Designing a minibinder against a Yokohamavirus tail fiber assembly protein

A methionine on one helix of the Yokohamavirus tail fiber assembly protein lies among a tyrosine, an alanine and a leucine, forming an oily patch on an otherwise largely polar site. This protein is our target, and the binder has 75 residues. All structures and binding outcomes here are computed predictions, and none comes from an experiment.

Target: MKYYKDAFDTVYAYESDGSQDDYIKPELTPITEEEAMRILNPPPTPGEVLESNTLRKEHLIDECNNHINSNQWPSKLALGRLSDAEKATFNKWLDYLDALNAVDPADPVWPTAPSA

Starting binder: QSIERFFQNMYAWFLLVGLRMSDDDIFIPFDYRARLFLRAAGVRDAEEIRRLVAFYRKRFRAFVTAERERRAARQ

Predicted starting complex, target first:
């Protein structure tokens, strides 16, 4: 990819093979990949790190709950429809959920999801 | 501060760094940056921000999916 910017630091990416060259407006300024990186992916601030970790925690909790609910484990347990092996799997996912809830976004240690 | 400039920069960001990333490493930063954009645009209500971020995420996911498919077809 080759990169251009406008006066507002909006970055435009084009194929390097020239196939898109007719789309490149003449007022755009060519920039290096390094400059594109500085505009688009600056080092995160401490506040950005904290909010991103908070969002990751929320996302992983939601995915864990979706996995538990899509397997219908709570309802099947209540009706006696879970085997001992299925109960053990459900307990692993509940342990993972407990570990996620305990994550401190300011100093996170991310647990690993069970395999399955 | 227009929504179209926001998306243009997110598209360029994906092409620059996101092609080799997992979905979580793509969409968690997207959600954060979309929230910042909406707050800077004057949106204050938390529920409205949540709905707009979810709506914008669908547009960005469509771009990510289409770009991944286009590149896979070149292989």
């Amino acid at each position: 990819m080759k990169y251009y910017k406008d006066a507002f630091d909006t970055v435009y990416a084009y194929e390097s093979d020239g196939s898109q060259d007719d789309y490149i407006k003449p007022e755009l300024t060519p920039i290096t990949e390094e400059e594109a990186m500085r505009i688009l992916n600056p080092p995160p601030t401490p506040g950005e790190v904290l909010e991103s970790n908070t969002l990751r925690k929320e996302h992983l909790i939601d995915e864990c709950n979706n996995h538990i609910n899509s397997n219908q484990w709570p309802s099947k347990l209540a009706l006696g429809r879970l085997s001992d092996a299925e109960k053990a799997t459900f307990n692993k996912w509940l342990d993972y959920l407990d570990a996620l809830n305990a994550v401190d976004p300011a100093d996170p240690v991310w647990p690993t999801a069970p395999s399955a | 501060q227009s929504i179209e400039r926001f998306f243009q920069n997110m598209y360029a960001w994906f092409l620059l760094v996101g092609l080799r990333m997992s979905d979580d490493d793509i969409f968690i930063p997207f959600d954060y940056r979309a929230r910042l954009f909406l707050r800077a645009a004057g949106v204050r209500d938390a529920e409205e921000i949540r709905r707009l971020v979810a709506f914008y995420r669908k547009r960005f996911r469509a771009f990510v999916t289409a770009e991944r498919e286009r590149r896979a077809a070149r292989q």

The binder's first helix covers the patch around target M37 and a neighboring strand. Its second lies against the target helix running through E48 to E63, and its third reaches target E15. Every swap is made in the binder, and each variant is compared with the baseline, the best design so far.

For the L15Q and D24L variant, the interface is predicted to bind better. Binder D24 hydrogen-bonds to target H59 but sits near the like charge of E63. Leucine removes that charge and packs against target R56 and H59. Meanwhile Q15 settles against target M1 and A13, which L15 only grazes. Either swap could be responsible, and both enter the baseline.

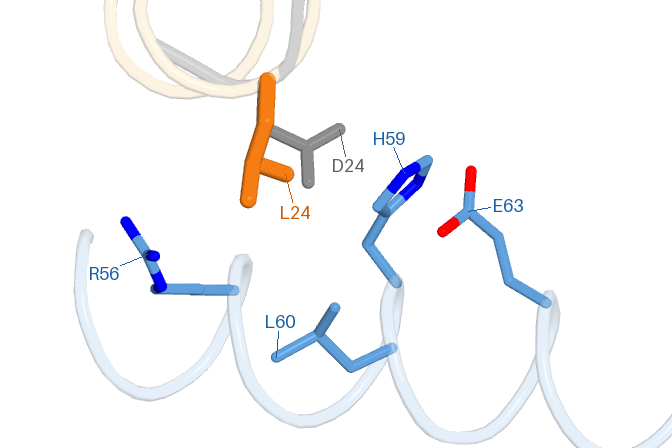
D24L beside target R56, H59, L60 and E63, with the old side chain gray, the new one orange and target residues blue. Here and below, any dashes link polar atoms that lie close in one sampled model; the text counts only contacts that most of the models share.

The W13Q and L16K variant's modelled grip is far looser than before. In the baseline, binder W13 rests on target L40 and N41, while L16 nestles among target Y3, E33, A36, M37 and L40. The variant has no reliable placement, plausibly because polar groups replace two oily side chains over the patch.

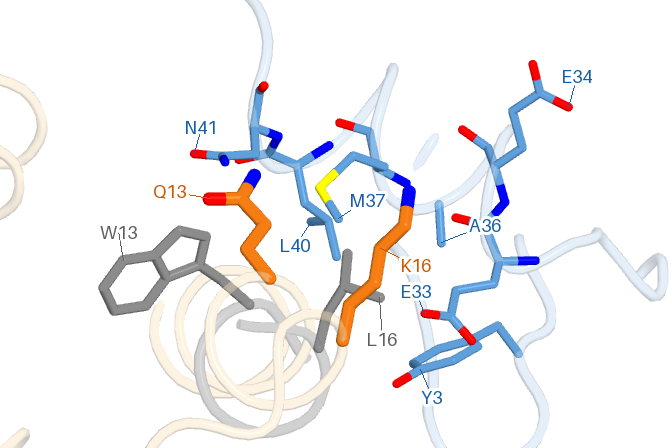
L16K and W13Q laid onto the earlier pose, near target Y3, M37, L40 and N41.

With Q8E and L16I, predicted binding deteriorates sharply. Binder E8 keeps target Y12 but loses the glutamine's contacts with T10 and the V11 backbone. I16 retains most of leucine's partners except target E33, and binder W13 parts from target N41. Isoleucine branches closer to the backbone, so shape may matter here, although the new acid could also be the cause.

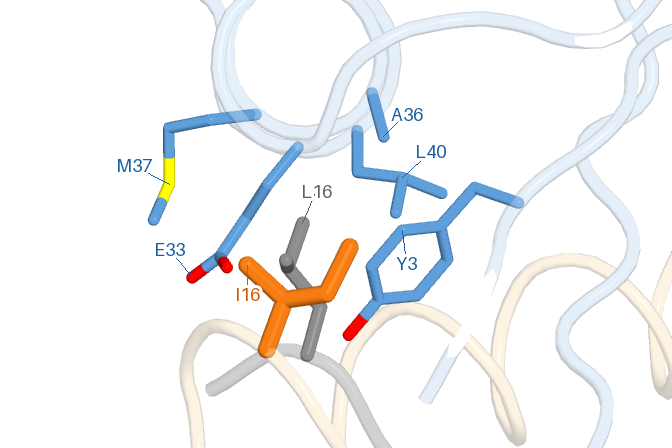
L16I among target Y3, E33, A36, M37 and L40.

The computed outcome of L24N and R70K is a loss of binding. Binder K70 preserves the salt bridge to target E15, whereas N24 gives up leucine's packing on target R56 and H59 and merely brushes L60 and E63. This suggests that position 24 benefits from a nonpolar side chain.

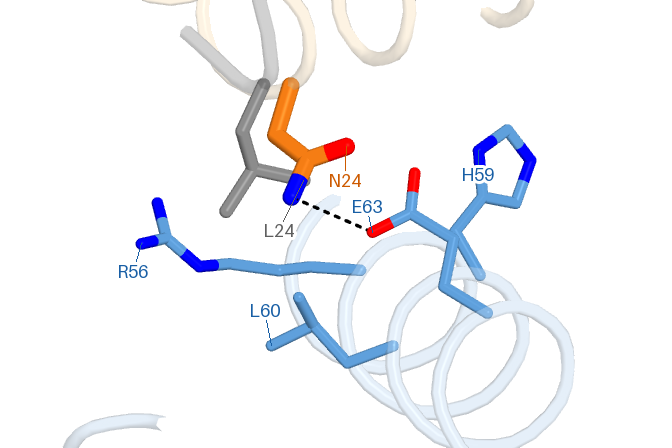
L24N near target R56, H59, L60 and E63.

Swapping in L16A and R74D makes the predicted hold much looser. No dependable pose emerges. Alanine is probably too short to fill the space around binder L16, and aspartate puts a negative charge where binder R74 pairs with the acidic target residues E15 and D17.

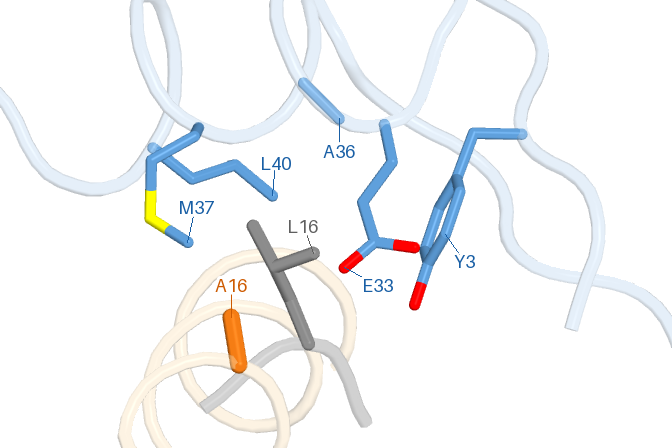
L16A laid onto the earlier pose, with target Y3, E33, A36, M37 and L40.

For I28V and R74A, the interface is expected to bind far worse. Binder I28 lies against target S52, L55, R56 and H59, and valine offers one carbon less, while A74 cannot form arginine's salt bridges. The model cannot place this variant with confidence, so the two effects remain entangled.

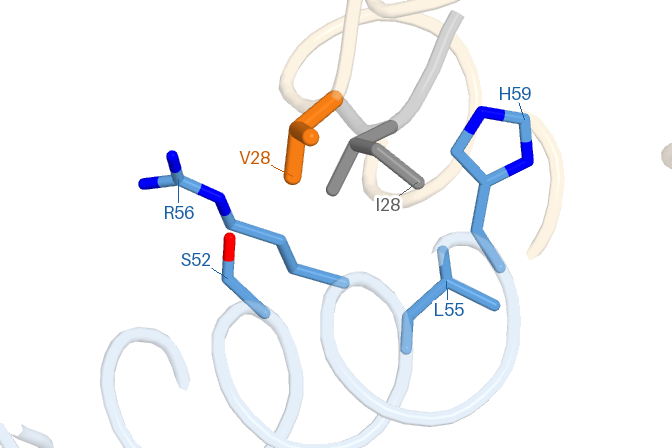
I28V beside target S52, L55, R56 and H59.

The P29F and Y32L variant's predicted grip is tighter than before. Binder P29 has no lasting target contact, and F29 only skims target L40 and N41. L32 packs on target E48 and E51 just as tyrosine does. Elsewhere, binder L36 reaches target E48 and L16 gains a backbone hydrogen bond to target Y3, though a few other contacts lapse. The direct contacts explain little, and replacing proline may simply let the second helix sit better. Both swaps join the baseline.

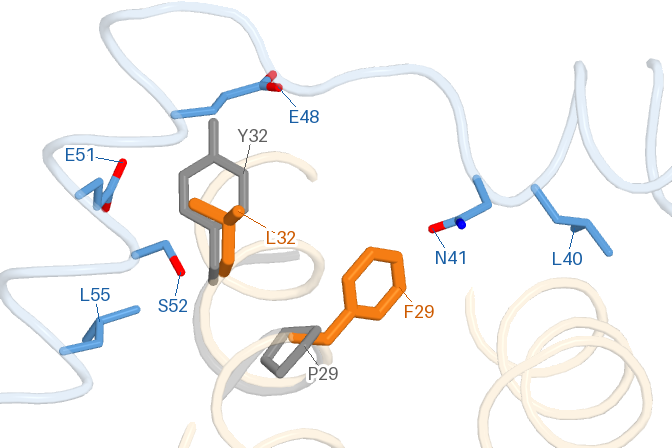
Y32L and P29F with target L40, N41, E48, E51, S52 and L55.

With I28Y and E67Y, modelled binding falls steeply. Binder Y28 hydrogen-bonds to target S52 and touches L55, but loses isoleucine's packing on R56. Y67 removes a like charge near target E15 yet scarcely reaches M1. Several first-helix contacts also disappear, hinting that the added bulk shifts the binder.

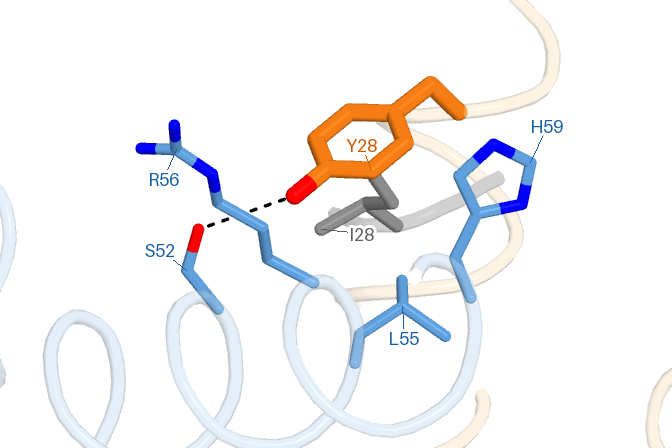
I28Y near target S52, L55, R56 and H59.

The predicted outcome of L16S and V17F is a large loss of binding. The complex has no trustworthy pose. Small, polar serine probably leaves the space at binder position 16 unfilled, and phenylalanine may crowd target M37 and N41, where binder V17 rests.

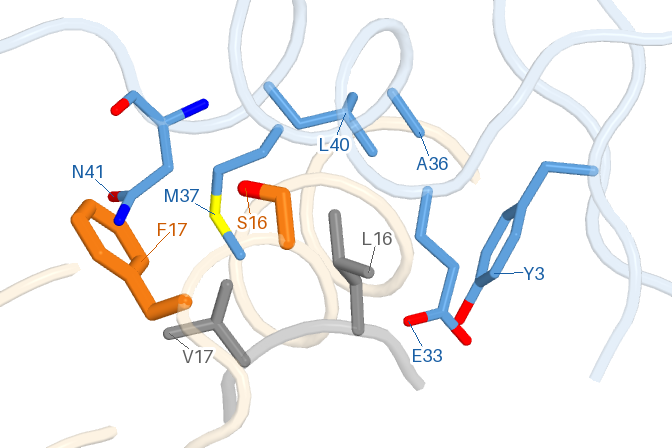
L16S and V17F laid onto the earlier pose, near target Y3, M37, L40 and N41.

Swapping in D25Q and R74H loosens the computed hold. Binder D25 forms a salt bridge with target R56, and R74 forms them with target E15 and D17. Neither replacement keeps a steady contact. Glutamine is neutral, and histidine is short and mostly uncharged, so lost charge pairing is the likely reason.

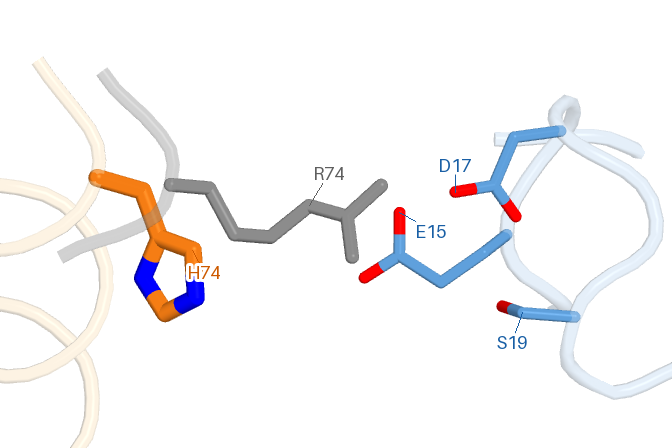
R74H near target E15, D17 and S19.

For A12G and L16K, the interface is predicted to bind much worse. Again there is no reliable placement. Glycine removes the methyl group that touches target V11 and tends to destabilize helices, while lysine brings a charge into the mostly oily surroundings of binder L16.

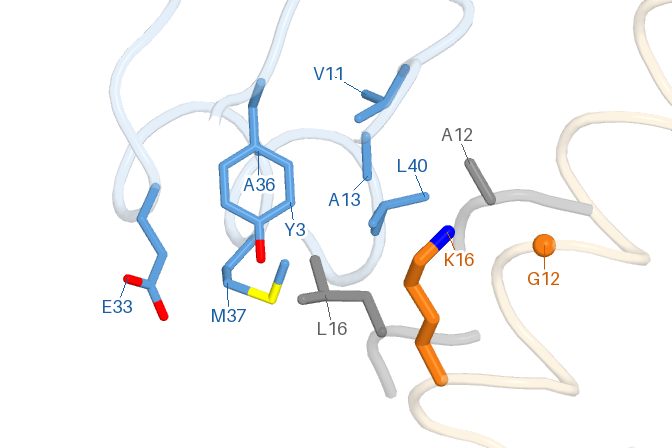
L16K and A12G with target Y3, V11, A13, M37 and L40.

The L16Q and R35F variant's expected grip is far looser. Binder Q16 hydrogen-bonds to target Y3 and still touches M37, but loses E33 and A36. F35 lies on target E51, whereas arginine packs on L55. A polar bond appears a poor substitute for leucine's fit, though position 35 may share the blame.

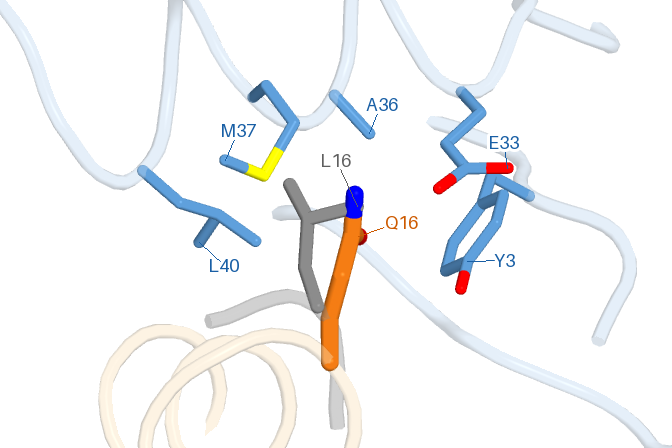
L16Q among target Y3, E33, A36, M37 and L40.

With I28W and L32Y, predicted binding deteriorates greatly. Binder W28 adds target L55 to isoleucine's partners, and Y32 trades target E51 for S52. However, binder D25 loses its salt bridge to target R56, and W13 and V17 leave target N41. Tyrosine at 32 is tolerated in earlier baselines, so suspicion falls mainly on the tryptophan.

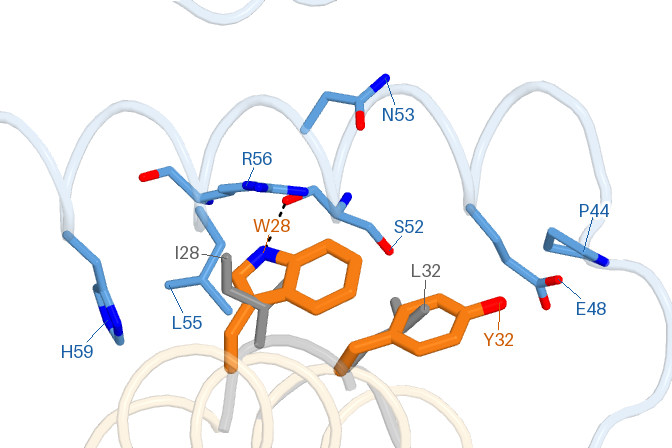
L32Y and I28W near target E48, S52, L55, R56 and H59.

The modelled outcome of N9W and I28W is a severe loss of binding. Binder W9 keeps target L40 but gives up asparagine's packing on T10 and its hydrogen bond to the V11 backbone. W28 leaves target S52 and lies on L55, R56 and H59. The first helix again loses target N41, consistent with a large ring displacing the binder.

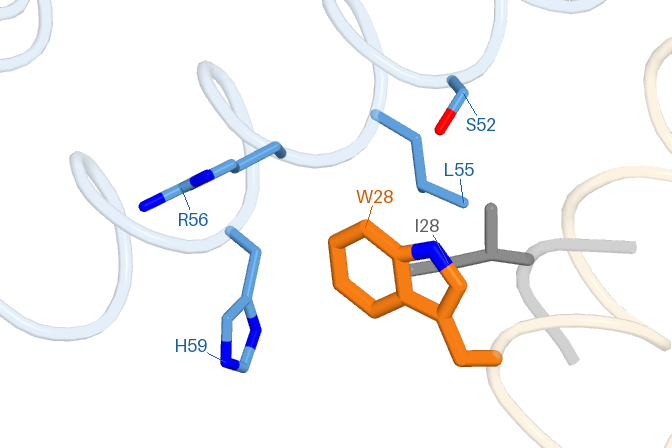
I28W beside target S52, L55, R56 and H59.

Swapping in Q8E and L32K greatly loosens the predicted hold. Binder E8 again loses target T10. Lysine might seem suited to target E48 and E51, but K32 barely reaches them and forms no salt bridge. Leucine's packing on these acids seems more useful than a nearby opposite charge, although Q8E clouds the comparison.

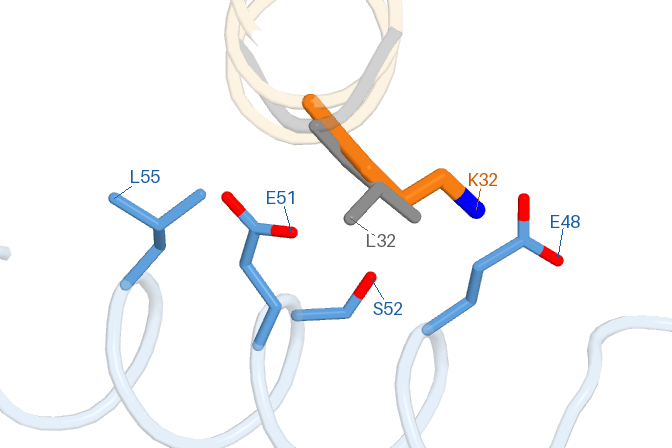
L32K near target E48, E51, S52 and L55.

For R5A and I28D, the interface is computed to bind far worse. Binder R5 pairs with target D6, packs on F8 and hydrogen-bonds to T10, while alanine only grazes T10. D28 loses isoleucine's packing on target S52 and R56 and finds no stable partner, despite that arginine's opposite charge.

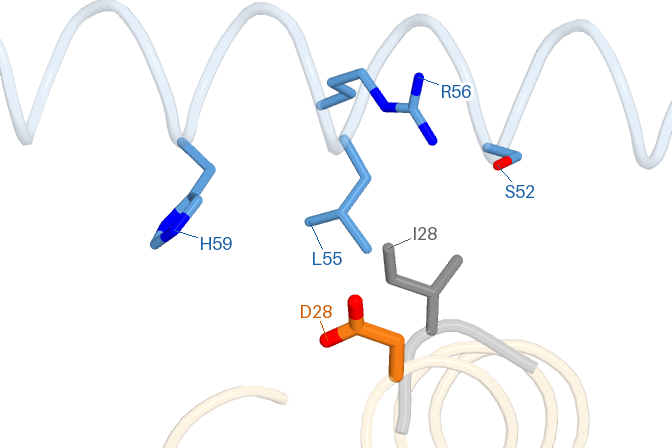
I28D near target S52, L55, R56 and H59.

The best design overall carries L15Q, D24L, P29F and Y32L. It has a confidently modelled interface and is predicted to bind far better than the start.

Final binder: QSIERFFQNMYAWFQLVGLRMSDLDIFIFFDLRARLFLRAAGVRDAEEIRRLVAFYRKRFRAFVTAERERRAARQ

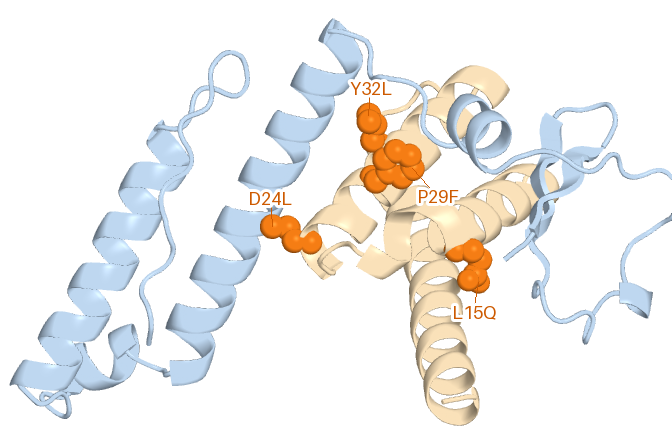
The final complex, with the target pale blue, the binder pale orange and side chains that differ from the start as orange spheres.

What does this target want? Because the swaps come in pairs, each preference is an inference. The predictions most consistently favor leucine at binder position 16, against target Y3, A36 and M37, and isoleucine at 28, against target S52 and R56. Every variant altering either fares much worse. They also favor leucine at 24 and 32, glutamine at 15 and phenylalanine at 29, with binder A12, W13 and V17 retained around the oily patch.

At the polar edges, the predictions favor keeping binder Q8 and N9 along the target strand, and the charge pairs of binder R5 with target D6, binder D25 with target R56, and binder R74 with target E15 and D17. They argue against small, polar or differently branched residues at 16, rings or shorter side chains at 28, an acid at 8, and charges that replace packing without finding a partner.